# Mutating a nanobody against a phage LZ1 protein

The target was the uncharacterized 8.8 kDa protein in the frd-Gp32 intergenic region of Enterobacteria phage LZ1.

Target sequence: MAKVDIDIVDFEYIEEIIRNRYPELSITSVQDSKFWSIQIVVEGPLEDLTRFMANEYCDGMDSEDAEFYMGLIEQ

Starting nanobody, numbered sequentially along the chain: EVQLVESGGGLVQPGRSLTLSCAASGSIASFRLMGWYRQAPGKQRELVAAIKDTDTDYADSVKGRFTISRDNAKNSIYLQMNSLRPEDTALYYCARINRIDGRADYWGQGTQVTVSS

Here is the predicted structure of the unmutated complex.
Amino acid sequence: MAKVDIDIVDFEYIEEIIRNRYPELSITSVQDSKFWSIQIVVEGPLEDLTRFMANEYCDGMDSEDAEFYMGLIEQ
Amino acid sequence: EVQLVESGGGLVQPGRSLTLSCAASGSIASFRLMGWYRQAPGKQRELVAAIKDTDTDYADSVKGRFTISRDNAKNSIYLQMNSLRPEDTALYYCARINRIDGRADYWGQGTQVTVSS
Repeated sequence: MAKVDIDIVDFEYIEEIIRNRYPELSITSVQDSKFWSIQIVVEGPLEDLTRFMANEYCDGMDSEDAEFYMGLIEQ
Repeated sequence: EVQLVESGGGLVQPGRSLTLSCAASGSIASFRLMGWYRQAPGKQRELVAAIKDTDTDYADSVKGRFTISRDNAKNSIYLQMNSLRPEDTALYYCARINRIDGRADYWGQGTQVTVSS
């Protein structure tokens, strides 16, 4: 099982993505802040978490930024 | 590529008001999360007001004095700034905010607001 600690803005959108496309992943921690900025922890199988990070979170990033965020995954 | 153009800045006295405008080029109806940032000399750029669809939020330092609004038909957002103070002096930028990670993806050139007696 793996996890990642990331910041997001649109919690309802992220929750919908996880529910509909990554059902093996769980949001296990939520910390609210200003401007809808939310720190979450997502946990689940490494393969699923890697796909979520690469396809949803890192979409549109240049390769250097994407590599940084993919490196945040903890096993 | 989308361009954002800010206008409405100027030199005003403390206690006065200004309205900033931000017009987007092209048809970008998918810009659902946008905001106004400001950067004072020697400081980091800070988000002061943001709008997500119809919901708004503000930095504590401007809450009650600034109002963000949007006009989707004109692809524009606005910042009404009331009761201006010297500490509001900054270069003001509008930006689209990525709804996933909160990064500003597109920036305008900025419009200067200077509040001084």

All structures and changes in binding were computed, not measured.

## Step 1: T56F

With T56F in CDR2, the binder was predicted to bind as poorly as before, and the starting design remained the parent sequence. Neither version could be placed reliably on the target, leaving no contacts to interpret.

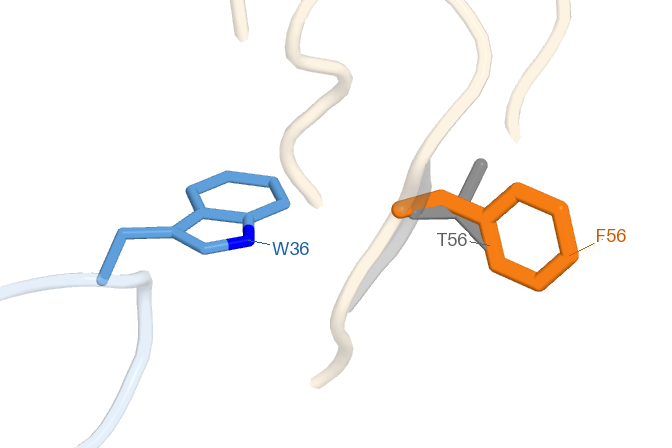
T56F near target W36, with the old binder laid onto the new pose, the old side chain gray, the new one orange and the target blue. These views use one predicted model apiece and draw its polar contacts as dashes; a bond that most other predictions lack is treated as absent in the text.

## Step 2: R103Y

R103Y in CDR3 was predicted to boost binding slightly and was carried forward. The binding mode stayed uncertain with either arginine or tyrosine, so no contact could account for the gain.

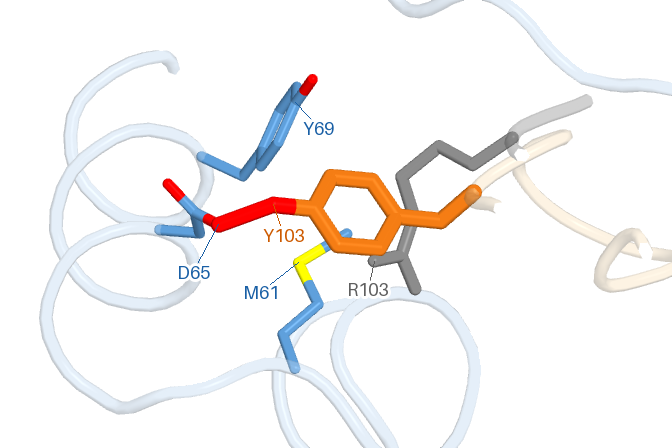
R103Y with target M61, D65 and Y69.

## Step 3: N98S/D101S

The modelled interface improved with N98S/D101S in CDR3, and both mutations joined the parent sequence. A credible pose emerged, with S101 against target Y57 and S98 grazing target V9. Removing a negative charge may have eased the approach to this acidic target, although neither mutation was tested alone.

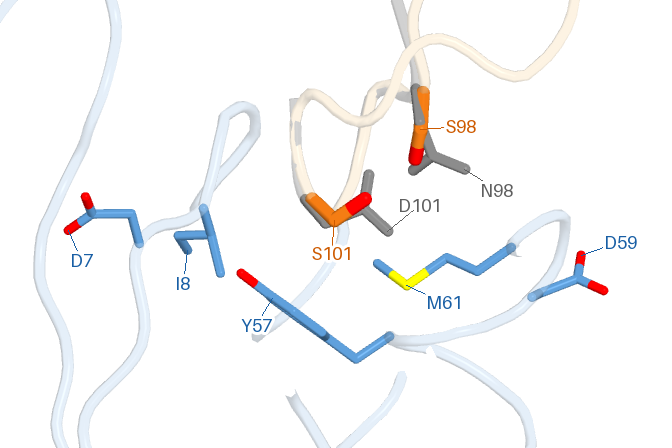
N98S/D101S with target D7, I8, Y57, D59 and M61.

## Step 4: D57W/A59W

The CDR2 pair D57W/A59W was predicted to bind better and was kept. Binder W57 lay against target F35 and W36, as the aspartate had, and an indole plausibly suited those aromatic loop residues better than a carboxylate. Binder A59 had brushed target F35, whereas W59 found no lasting contact. The gain could not be assigned to either tryptophan.

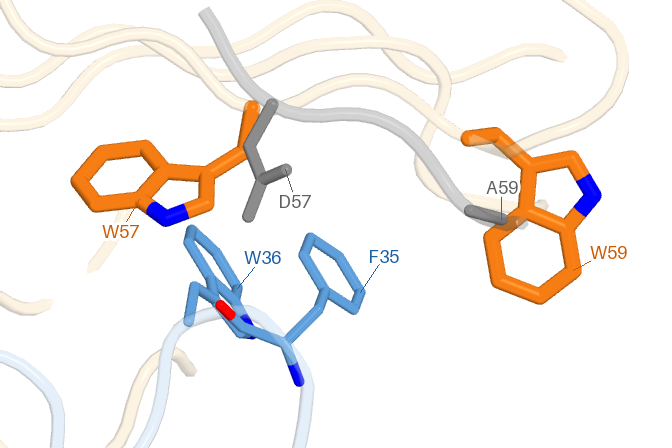
D57W/A59W beside target F35 and W36.

## Step 5: I100Y

I100Y in CDR3 was predicted to diminish binding sharply and was dropped. I100 had formed a backbone hydrogen bond with target V9 and nestled among the target's helical residues Y13, I14, I17, E56 and Y57. With tyrosine, no reliable pose remained, suggesting that this largely hydrophobic pocket could not take a bigger ring with a polar tip.

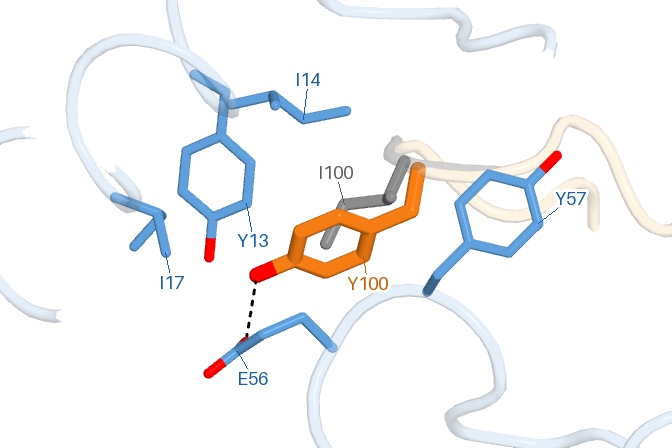
I100Y among target Y13, I14, I17, E56 and Y57.

## Step 6: S30G/A50Y

S30G/A50Y left predicted binding about the same, and the parent sequence stood. CDR1 position 30 had no stable contact before or after. In CDR2, Y50 met target W36 as alanine had, but binder L33 lost target V9 and binder W57 lost target F35, perhaps offsetting any benefit of the larger ring.

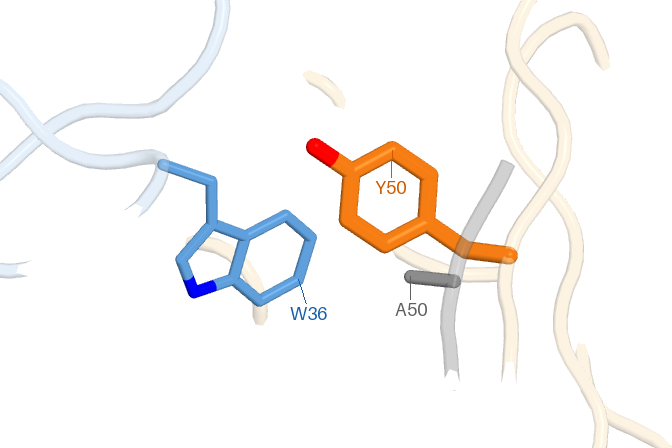
A50Y beside target W36.

## Step 7: K52E/Y103I

By the model, K52E/Y103I was far less likely to bind, and it was discarded. Binder Y103 had rested on target G60, M61 and D65, hydrogen bonding to D65 and the D62 backbone, while K52 in CDR2 had skimmed target D10. The mutant had no dependable pose. Losing the tyrosine's bonds and placing an acid near D10 could both have contributed.

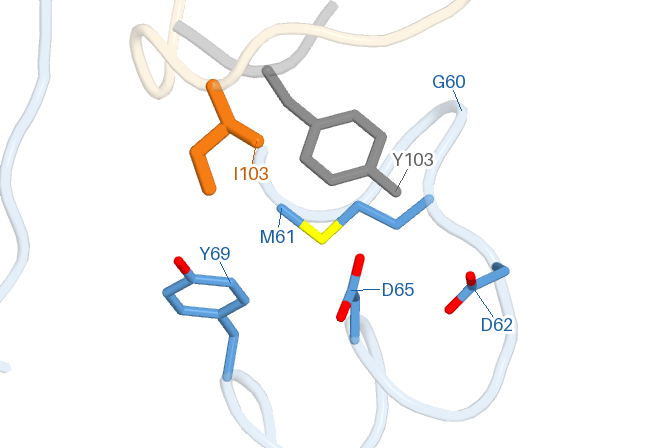
Y103I with target G60, M61, D62, D65 and Y69.

## Step 8: L33W/K52N

The modelled interface deteriorated with L33W/K52N, which was not kept. In CDR1, W33 retained the leucine's contact with target W36 but not V9, and N52 lost the lysine's faint touch on target D10. Packing of binder A50 on W36 and binder R99 on D10 also disappeared. The bulky indole may have disturbed its neighbours, though its effect was not isolated.

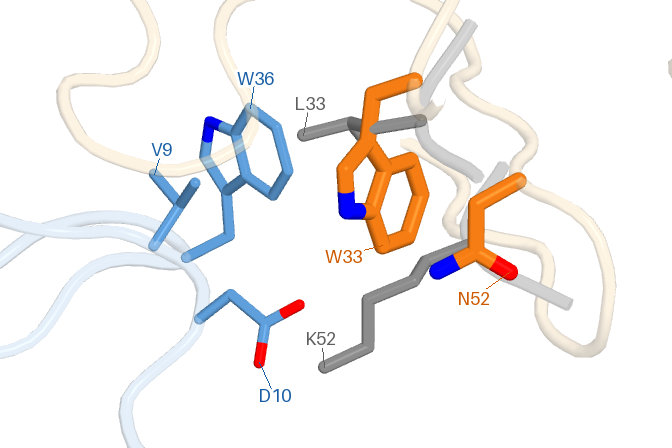
L33W/K52N with target V9, D10 and W36.

## Step 9: W59A/Y103R

W59A/Y103R, which restored two starting residues, was inferior by the score and was set aside. R103 kept target M61 and formed a salt bridge with D65, but gave up G60 and the bond to the D62 backbone. Binder K52 gained contact with target W36. Position 59 had no steady partner in either form, so the contacts said little about its share of the loss.

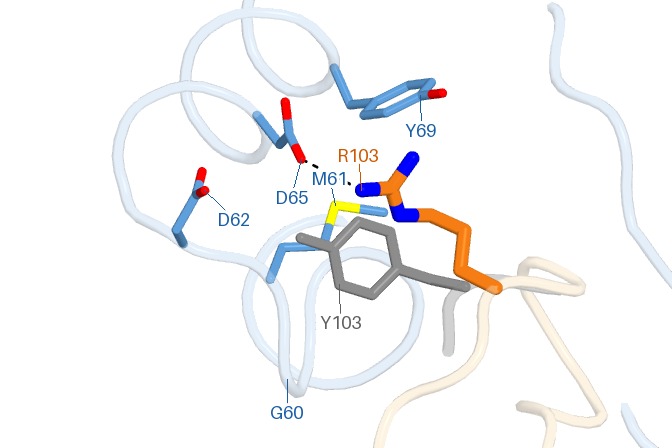
Y103R with target G60, M61, D62, D65 and Y69.

## Step 10: Y103I/D105N

The CDR3 pair Y103I/D105N was predicted to bind worse, so the parent sequence stayed. I103 touched target Y69 in place of all the tyrosine's partners. N105 stayed on target G60, joined by binder Y106, and added a hydrogen bond to the target's D59 backbone. Binder L33, W57 and I100 lost target V9, F35 and I17, respectively. Both I103 variants had now fared badly, hinting that this position needed a polar group for target D65.

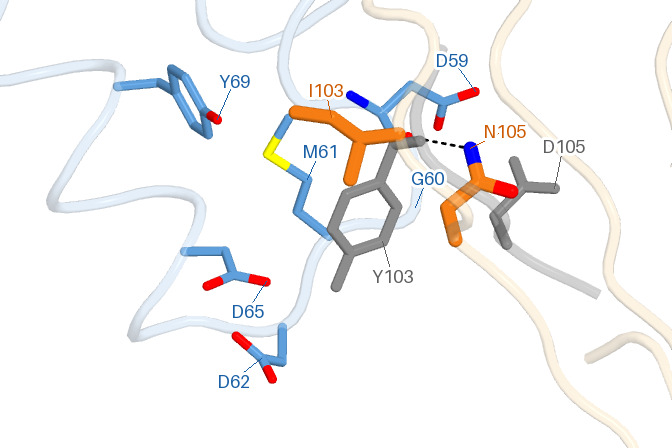
Y103I/D105N with target D59, G60, M61, D62, D65 and Y69.

## Step 11: R99V/D105H

Predicted binding hardly moved with R99V/D105H in CDR3, and neither mutation was adopted. V99 lost the arginine's salt bridge and packing with target D10 but preserved the backbone hydrogen bond to it and the contact with target Y13. H105 loosened its contact with target G60, and binder L33 and I100 lost target V9 and I17, respectively. The backbone at position 99 appeared to matter more than the charge.

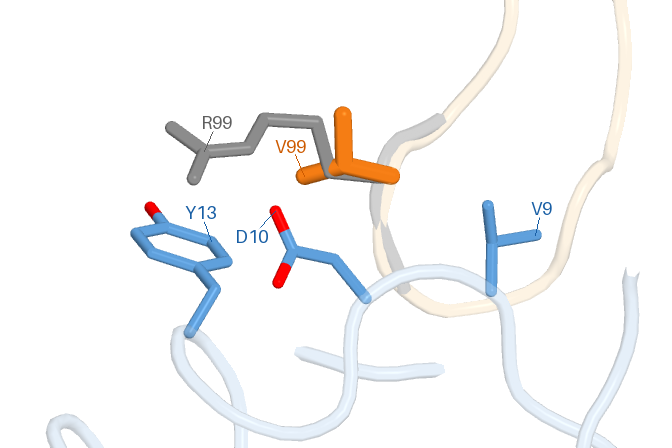
R99V with target V9, D10 and Y13.

## Step 12: Y103R

Y103R alone was about level by the score, and tyrosine was retained. Arginine again traded the tyrosine's network for packing on target M61 and a salt bridge with D65, apparently a fair exchange here. Binder K52 settled against target D10 and R99 gained a backbone bond with target V9, while I100 lost target I17. Comparison with step 9 implicated W59A in that loss, despite the lack of a steady W59 contact.

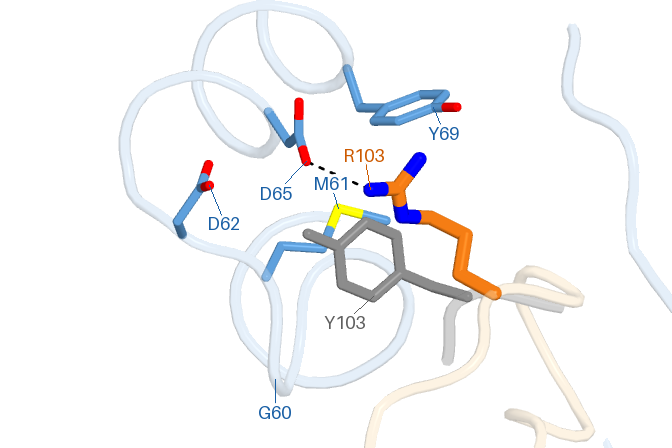
Y103R near target G60, M61, D62, D65 and Y69.

## Step 13: K52L

K52L in CDR2 was predicted to boost binding and entered the parent sequence. Leucine, like lysine, only grazed target D10, so the contacts did not explain the gain. A nonpolar side chain may have been easier to shield from water at the edge of the interface.

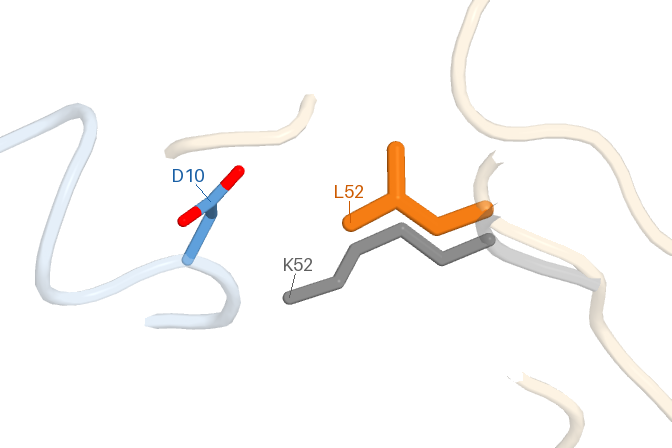
K52L beside target D10.

## Step 14: L33Y/R99Y

L33Y/R99Y was about as likely to bind as the parent sequence, by the model, and was not taken up. Y33 added target V9 to the leucine's W36 contact. Y99 kept target Y13 and the backbone bond to D10, while the salt bridge passed to binder R32. Binder L52 gained target W36 as I97 lost it, I100 lost target I17, and S101 lost its bond to the target's Y57 backbone. Gains and losses seemed to cancel.

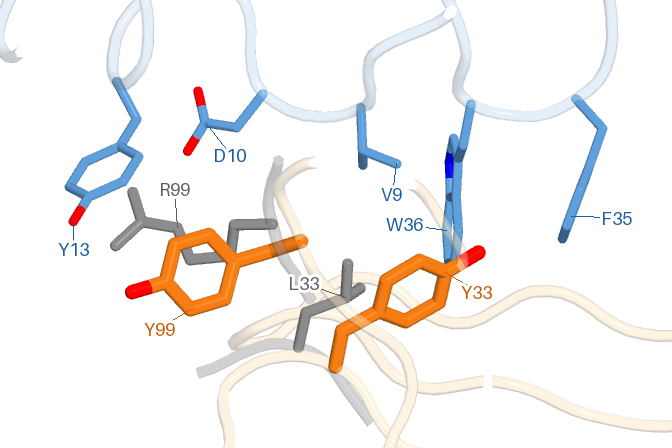
L33Y/R99Y with target V9, D10, Y13, F35 and W36.

## Step 15: W57V/G102L

The modelled interface deteriorated greatly with W57V/G102L, and the pair was rejected. V57 still met target W36. In CDR3, L102 pressed on target V9 and W36, where glycine had only brushed V9. Binder L33 and I97 lost W36, and R99 lost its backbone bond with target D10. Leucine may have wedged the surfaces apart, though shrinking binder W57 could also have been costly.

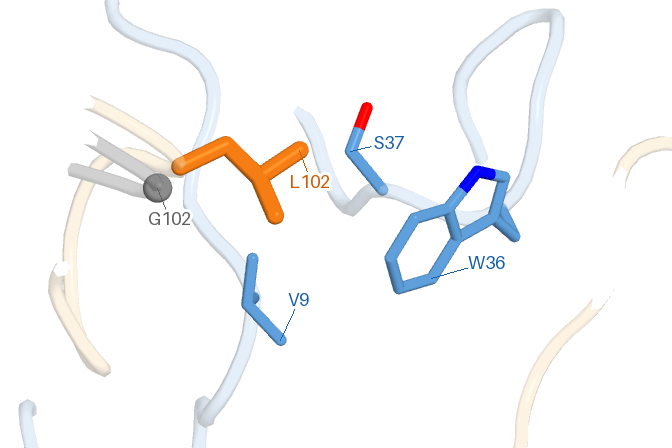
G102L with target V9, W36 and S37.

## What the predictions favor

The best design carried K52L/D57W/A59W/N98S/D101S/R103Y. It was predicted to bind far better than the start, with moderate confidence in its interface.

Final sequence: EVQLVESGGGLVQPGRSLTLSCAASGSIASFRLMGWYRQAPGKQRELVAAILDTDTWYWDSVKGRFTISRDNAKNSIYLQMNSLRPEDTALYYCARISRISGYADYWGQGTQVTVSS

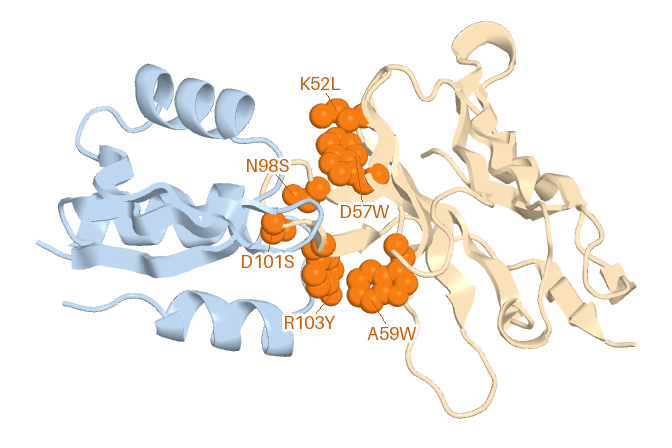
The final complex, with the target pale blue, the binder pale orange and side chains that differ from the start as orange spheres.

The predictions favored a CDR3 whose backbone at positions 99 and 100 paired with target D10 and V9, with isoleucine at 100 filling the pocket around target Y13, I14, I17 and Y57. Position 99 tolerated varied side chains. A small, neutral S101 suited target Y57, and position 103 did best with tyrosine or arginine, each able to pack on target M61 and bond to D65.

Target F35 and W36 were covered by a hydrophobic face of binder L33, L47, A50, W57, W59 and I97, and leucine was preferred at position 52. The clearest thing to avoid was tyrosine at 100. Paired mutations also cautioned, less directly, against isoleucine at 103, glutamate or asparagine at 52, tryptophan at 33, bulk at 102 and trimming the tryptophans at 57 and 59.